# Design review: a minibinder against a DUF2958 domain-containing protein

The target was a DUF2958 domain-containing protein from Verrucomicrobiaceae.

Target sequence: MPLIPEHLRRELVLNYRITDVAPHAEVATPDHRPEVRLFTPNANAVWLLTELNPDTNVAFGLGDLGVGSPELGYIDLDELEALAAVEGFEIEVDLEFDTMRRLSEWAERARVAGRIEDW

Starting binder sequence: NEKRKEIEELFEMMEKEFNELFNELKEKFGKIFGFNGHDDDFDFDDYGKNMNEIEKILAKMQILYLIFMKLIQQQ

All structures and binding changes were computed predictions, not laboratory measurements.

## The charged loops and the nonpolar patch

In step 1, the p.Asn52Arg + p.Ala59Asp binder was predicted to perform better against the target than the starting design. On the binder's second helix, Arg52 kept asparagine's contact with target Met100 and added a salt bridge to target Asp98. Asp59 paired with target Arg33 and Arg102, where alanine had lacked a steady partner. Matching these loop charges probably helped, though neither mutation was tested alone. This design became the reference, the best so far and the basis for further mutations.

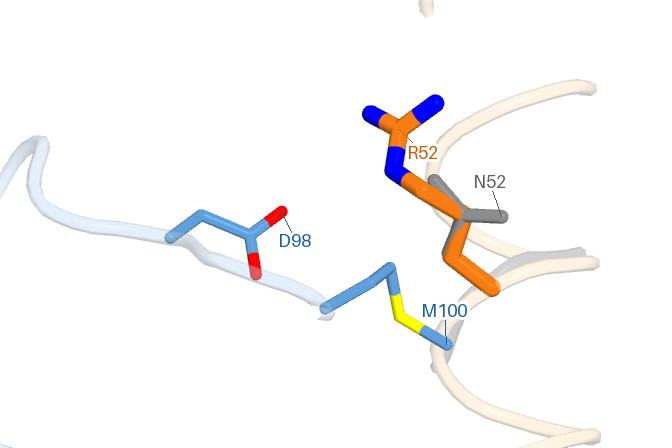
Binder p.Asn52Arg beside target Asp98 and Met100, with the old side chain gray, the new one orange and target residues blue. In every panel, a dashed line is a polar contact in that particular model; the description keeps to bonds found in a majority of the models.

In step 2, with the binder carrying p.Arg52Met + p.Leu64Phe + p.Ile67Phe, predicted affinity fell sharply. In the reference, binder Arg52 paired with target Asp98, Leu64 touched target Ile18, and Ile67 lay against target Val21, Ala22, Ala25 and Val27. The variant could not be placed reliably, so lost charge pairing and crowding by the rings remained conjectures. The reference stood.

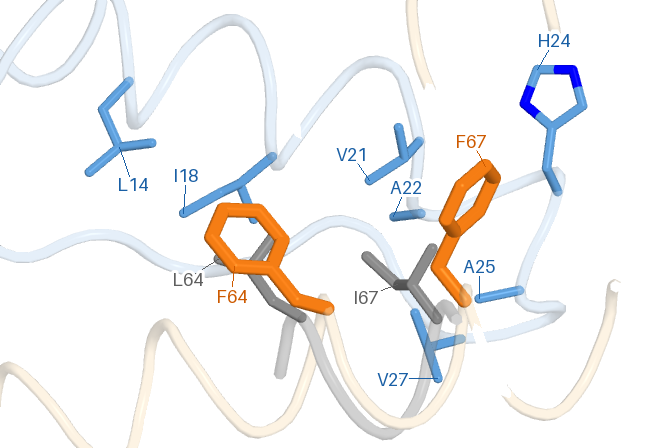
Binder p.Ile67Phe + p.Leu64Phe among target residues including Ile18, Val21, Ala22, Ala25 and Val27.

In step 3, p.Lys49Arg + p.Asn50His + p.Ile67Leu was expected to raise affinity. Binder Arg49 only grazed target Asp98, and position 50 had no steady partner before or after. Leu67 retained target Val21, Ala22 and Val27 while exchanging Ala25 for Ile18. Leucine branches farther from the backbone than isoleucine and may have fitted this nonpolar patch better, although its contribution was not isolated. All three mutations entered the reference.

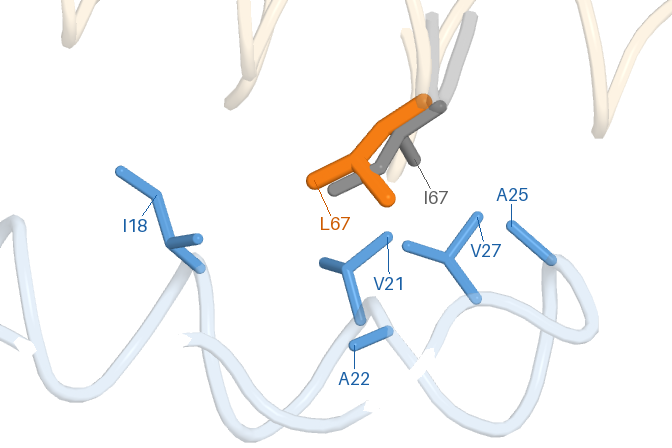
Binder p.Ile67Leu with target Ile18, Val21, Ala22, Ala25 and Val27.

Under p.Leu64Phe + p.Lys70Ser, in step 4, computed affinity went far down. Binder Phe64 reached target Leu14 as well as Ile18, but Ser70 touched only target Ala25, where lysine had also covered Val27. Binder Leu66, Leu67 and Leu71 lost target Val27, Ile18 and His24, respectively. The bulkier ring, the shorter serine or both may have unsettled the helix's packing, and the pair was dropped.

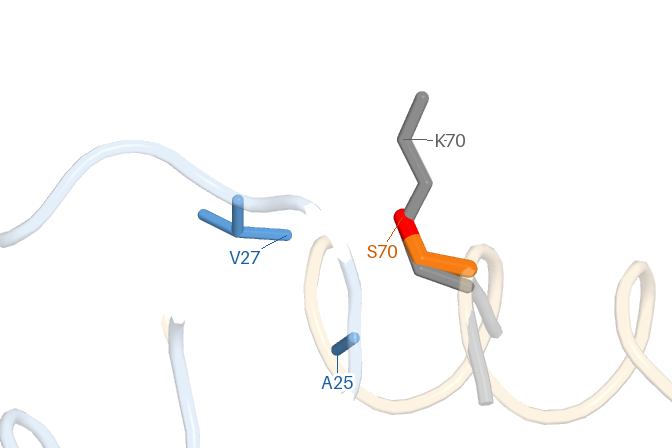
Binder p.Lys70Ser beside target Ala25 and Val27.

Judged against the reference, the p.Leu21Val + p.Leu66Asp variant of step 5 had a looser predicted hold. Binder Leu21, on the first helix, had rested on target Leu14, and Leu66 on target Val27; neither replacement kept a steady contact. The first helix gained contacts near its start with target Val21 and His24 but lost others with Leu14 and Arg17. Shortening one leucine and replacing another with a charge plausibly weakened nonpolar packing. Neither mutation was kept.

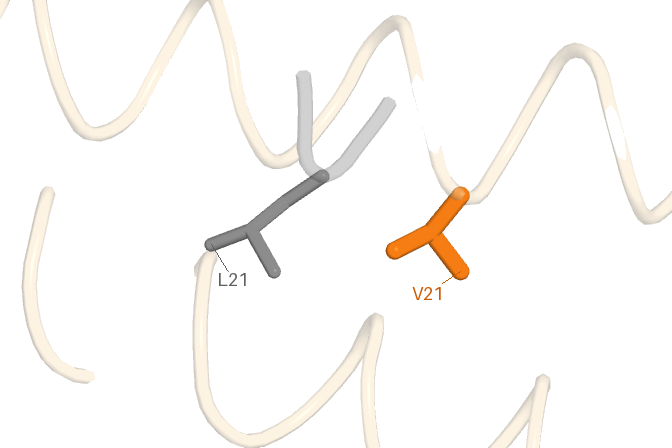
Binder p.Leu21Val, with the old binder laid onto the new pose and no target residue near enough to draw.

In step 6, when the binder carried p.Leu71Arg, modelled affinity fell steeply. Near the end of the second helix, Leu71 had lain against target His24 and Ala25, whereas arginine found no lasting partner. Binder Leu67 also lost target Val21, and Lys60 its salt bridge to target Glu35, while first-helix contacts shifted. A long, charged side chain apparently suited this spot poorly, so leucine stayed.

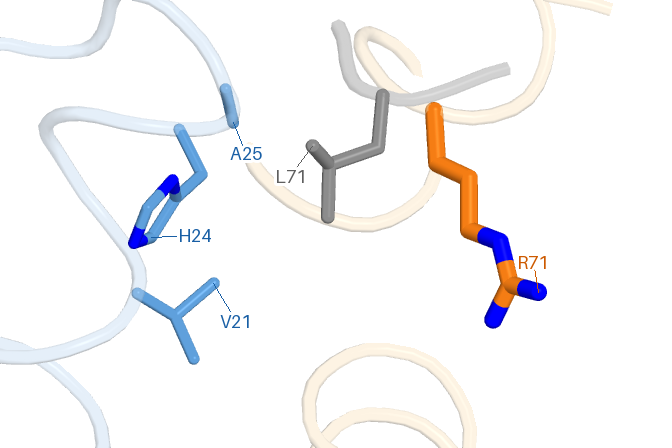
Binder p.Leu71Arg with target Val21, His24 and Ala25.

In step 7, p.Arg52Lys + p.Leu64Lys + p.Leu67Phe was expected to lower affinity greatly. No dependable arrangement emerged to show what became of the binder's bridge from position 52 to target Asp98, or of the leucines' packing around target Ile18. Lys52 preserved the charge, making a new charge at 64 or a ring at 67 the likelier, though unproven, causes. The reference was unchanged.

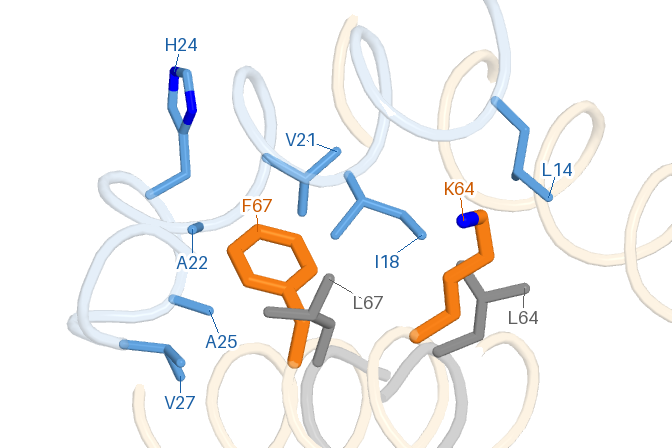
Binder p.Leu67Phe + p.Leu64Lys laid onto the earlier design's pose, near target residues including Leu14, Ile18, Val21 and Val27.

## The second helix, from target Asp98 to target Val27

Under p.Lys56Ile, in step 8, predicted affinity went down markedly. Binder Lys56 had lain along target Arg33 and Met100, formed a salt bridge with Asp98 and donated a hydrogen bond to the Thr99 backbone. Isoleucine kept the packing but could make neither polar interaction, which suggested that lysine's charged tip mattered. Lysine was retained.

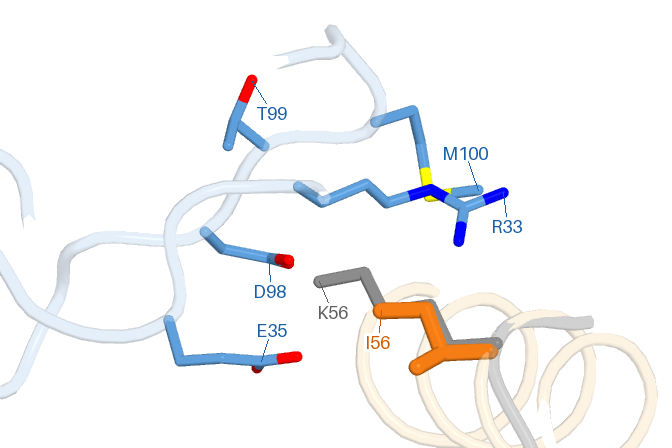
Binder p.Lys56Ile with target Arg33, Glu35, Asp98, Thr99 and Met100.

Compared with the reference, step 9's p.Lys56Tyr + p.Lys60Ser + p.Leu67Val variant had a much looser modelled hold. It replaced binder Lys56, the partner of target Asp98, and Lys60, which hydrogen-bonded to target Asn15, while shrinking position 67 over the nonpolar patch. Without a trustworthy model of the complex, the loss could not be traced to particular contacts. The variant was set aside.

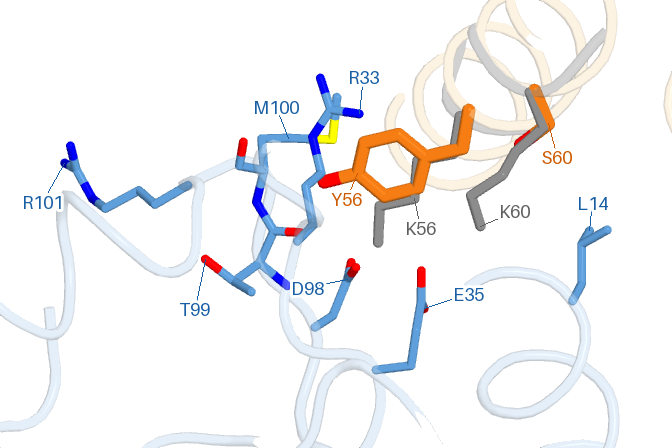
Binder p.Lys56Tyr + p.Lys60Ser laid onto the earlier design's pose, near target residues including Leu14, Arg33, Glu35 and Asp98.

Against the target, step 10's p.Leu67Ser + p.Lys70Gln form was predicted to perform far worse than the reference. Binder Leu67 had nestled among target Ile18, Val21, Ala22 and Val27; serine merely brushed Val21, Ala25 and Val27. Binder Gln70 preserved lysine's contacts with target Ala25 and Val27, so the small, polar serine seemed the likelier cause. New contacts elsewhere did not compensate, and both mutations were discarded.

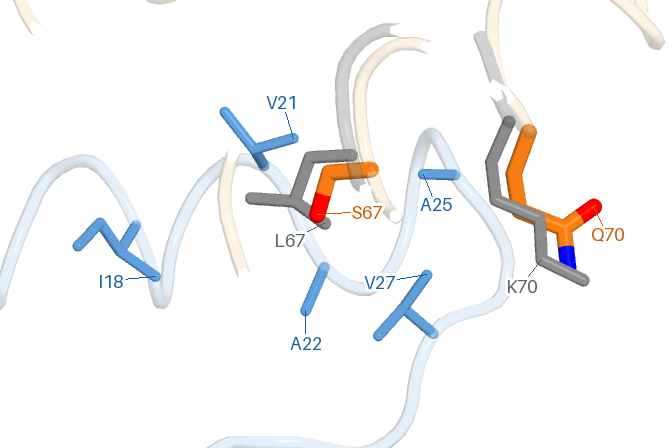
Binder p.Leu67Ser + p.Lys70Gln with target Ile18, Val21, Ala22, Ala25 and Val27.

## The target's His24 helix and Asp98 loop

In step 11, with p.Leu10Trp in the binder, predicted affinity rose. On the first helix, Leu10 had touched target Val21, and tryptophan spanned both Val21 and His24. Its broad ring probably covered this part of the target helix more fully, even though binder Leu71 gave up its own contact with His24. Trp10 joined the reference.

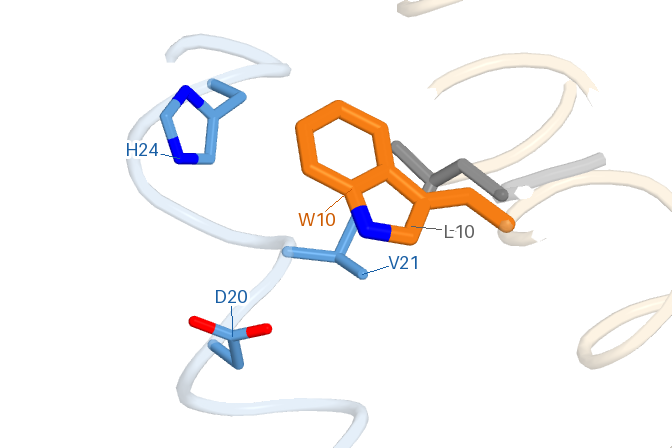
Binder p.Leu10Trp beside target Asp20, Val21 and His24.

In step 12, p.Lys56Leu was expected to lower affinity substantially. Leucine still lay against target Arg33 and Met100, but the bonds to Asp98 and the Thr99 backbone disappeared. Binder Lys60 also came close to the like charge of target Arg33. Nonpolar bulk again seemed a poor substitute for an amino group, and the mutation was rejected.

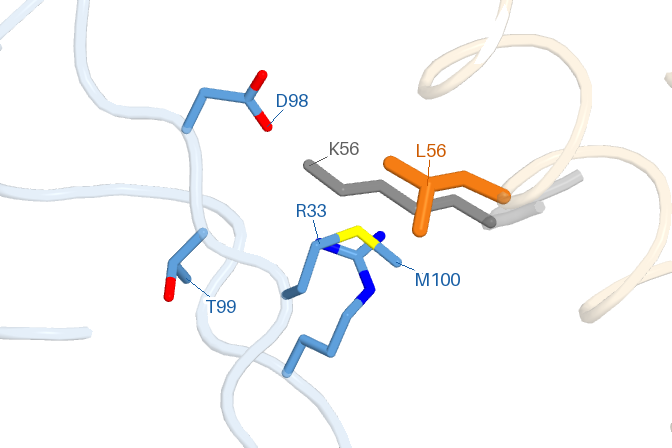
Binder p.Lys56Leu with target Arg33, Asp98, Thr99 and Met100.

Under p.Lys56Ile, repeated in step 13 on the Trp10 reference, computed affinity went down. As before, isoleucine preserved packing with target Arg33 and Met100 without lysine's polar bonds, and this time binder Lys60 lost target Leu14. The penalty was less severe than in step 8 but supported the same reading, and Lys56 remained.

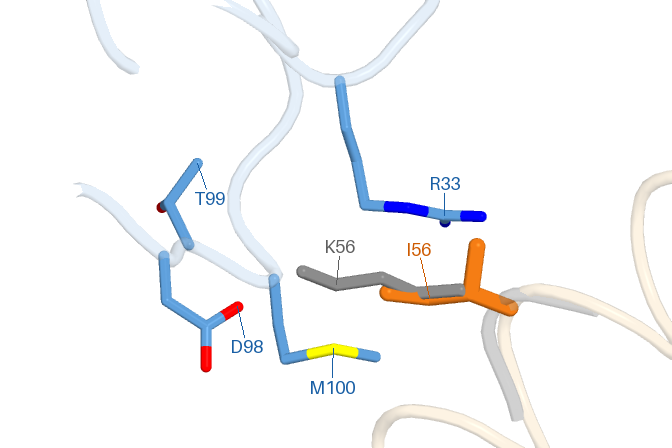
Binder p.Lys56Ile beside target Arg33, Asp98, Thr99 and Met100.

Judged against the reference, step 14's p.Glu20Leu + p.Lys70Ile + p.Leu71Tyr variant had a far looser predicted hold. Binder Leu20 could not maintain glutamate's salt bridge to target Arg10, Ile70 scarcely reached target Ala25 and Val27, and Tyr71 lost leucine's contact with Ala25. Binder Leu66 and Leu67 shed contacts too. With losses in several places, no single mutation could be blamed, and none was kept.

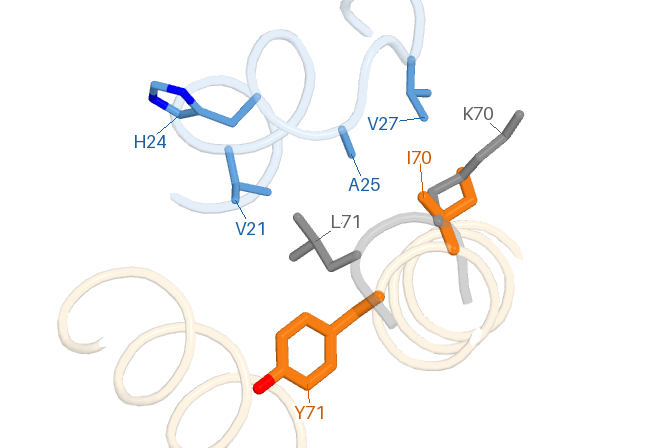
Binder p.Lys70Ile + p.Leu71Tyr with target Val21, His24, Ala25 and Val27.

## The periphery and the surface around target Ile18

In step 15, with the binder carrying p.Lys28Arg + p.Glu55Gln, modelled affinity held about steady. Binder position 28 had no steady partner in either form, and Gln55 touched target Met100 as glutamate had, suggesting that this contact needed no charge. Binder Glu53 came near the like-charged target Asp98. The reference was retained.

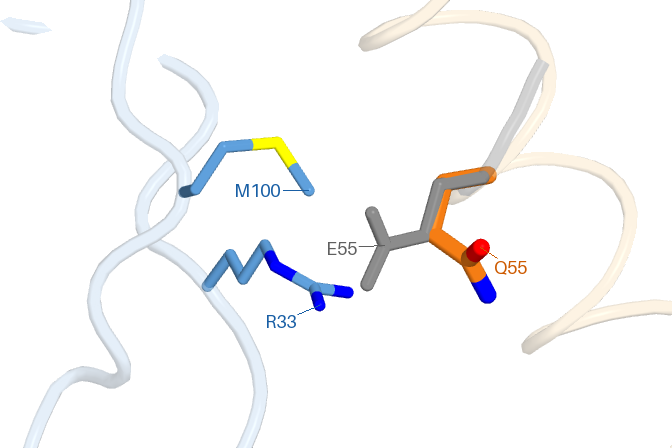
Binder p.Glu55Gln beside target Arg33 and Met100.

In step 16, p.Met13Phe + p.Leu67Ala + p.Lys70Tyr was expected to lower affinity considerably. Binder Phe13 kept methionine's contact with target Arg17, but Ala67 only skimmed the patch that leucine had filled. Tyr70 met target His24, Ala25 and Glu26 while leaving Val27, and hydrogen bonds to target Asn15 and the His24 backbone vanished. An underfilled patch was a plausible contributor, and the set was dropped.

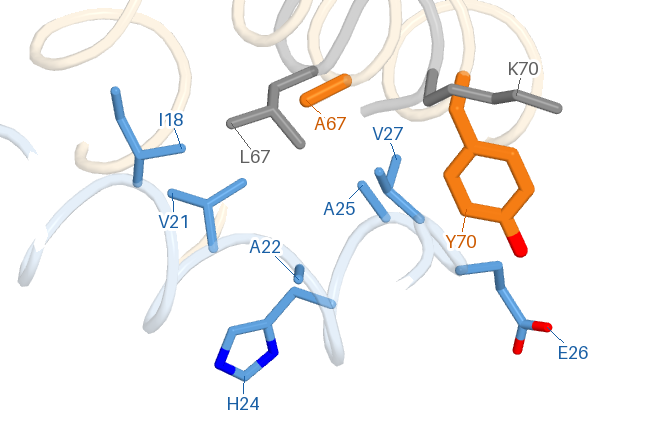
Binder p.Leu67Ala + p.Lys70Tyr with target residues including Ile18, Val21, His24, Glu26 and Val27.

Under p.Lys28Arg alone, in step 17, predicted affinity stayed about level. Neither side chain at this first-helix position engaged the target steadily, consistent with a neutral exchange. Binder Glu53 approached target Asp98 and Lys60 left target Leu14 without evident cost. The mutation was not adopted.

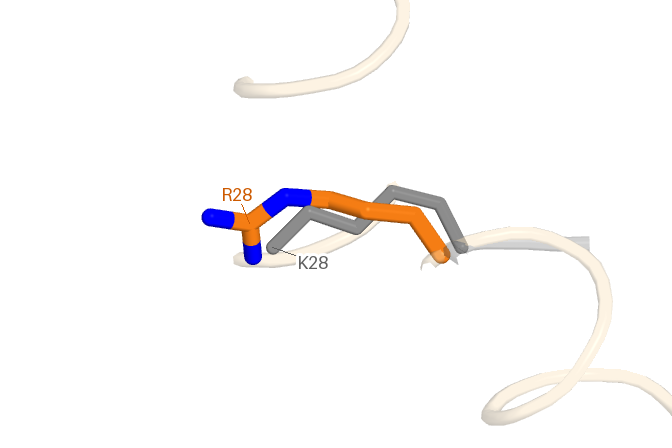
Binder p.Lys28Arg, with no target residue close enough to draw.

Relative to the reference, step 18's p.Lys31Asp variant had a computed hold neither clearly firmer nor looser. This first-helix position lacked steady target contacts with either charge, which probably explained the tolerance. A new salt bridge between binder Glu55 and target Arg33 brought no apparent benefit, and the reference stood.

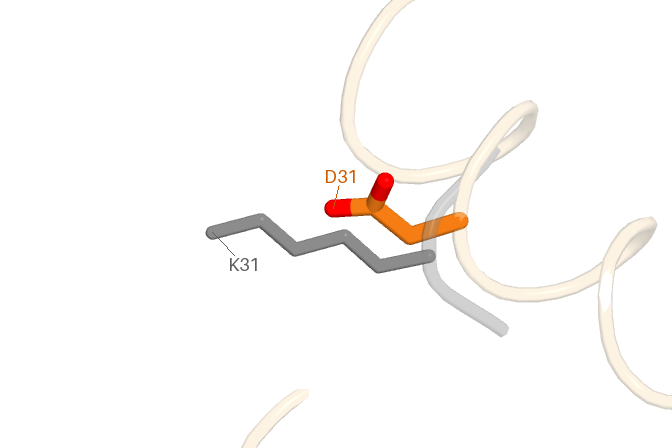
Binder p.Lys31Asp, with no target residue within drawing range.

Against the target, step 19's p.Met14Phe + p.Leu64Val form was predicted to perform worse than the reference. Binder Phe14 reached target Arg17, Ile18 and Val21, where methionine had no steady contact. However, Val64 hardly reached leucine's former partner, target Ile18, and binder Leu67 lost target Val21. The ring may have competed with second-helix packing or failed to offset the shorter valine. Neither mutation was kept.

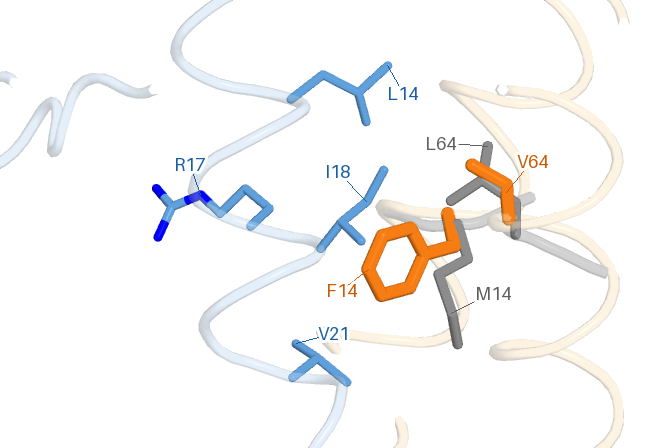
Binder p.Met14Phe + p.Leu64Val with target Leu14, Arg17, Ile18 and Val21.

## The whole interface

The best design was the reference from step 11, carrying p.Leu10Trp + p.Lys49Arg + p.Asn50His + p.Asn52Arg + p.Ala59Asp + p.Ile67Leu. It was predicted to bind far better than the start, with a confidently modelled interface.

Final binder sequence: NEKRKEIEEWFEMMEKEFNELFNELKEKFGKIFGFNGHDDDFDFDDYGRHMREIEKILDKMQILYLLFMKLIQQQ

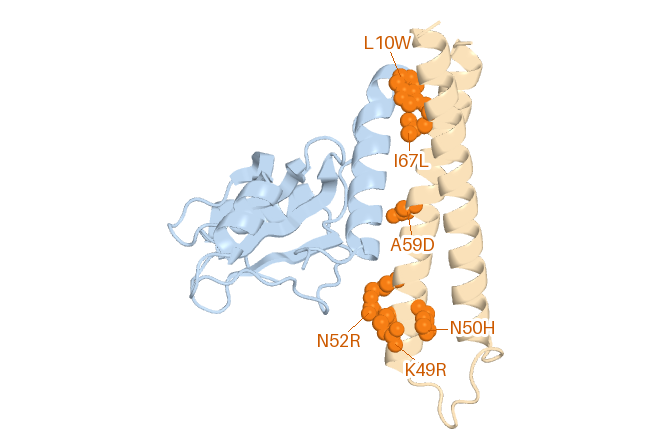
The final complex, with the target pale blue, the binder pale orange and side chains that differ from the start as orange spheres.

At the target's charged loops, the predictions favored binder Lys56, bonded to target Asp98 and the Thr99 backbone. Binder Arg52 and Asp59 were favored as a pair; in the final model Asp59 still bridged target Arg33 and Arg102, while Arg52 retained only its packing against target Met100. Binder Glu20 and Lys60 added polar links to target Arg10 and Asn15, though neither was tested alone.

Across target Ile18 to Val27, the predictions favored binder Trp10, leucines at 64, 66, 67 and 71, and a long side chain such as lysine at 70, with single mutations supporting only Trp10 and Leu71. They disfavored nonpolar replacements at 56, arginine at 71, and combinations that shrank those leucines or made them charged or aromatic. The changes at binder positions 28 and 31 offered no predicted gain.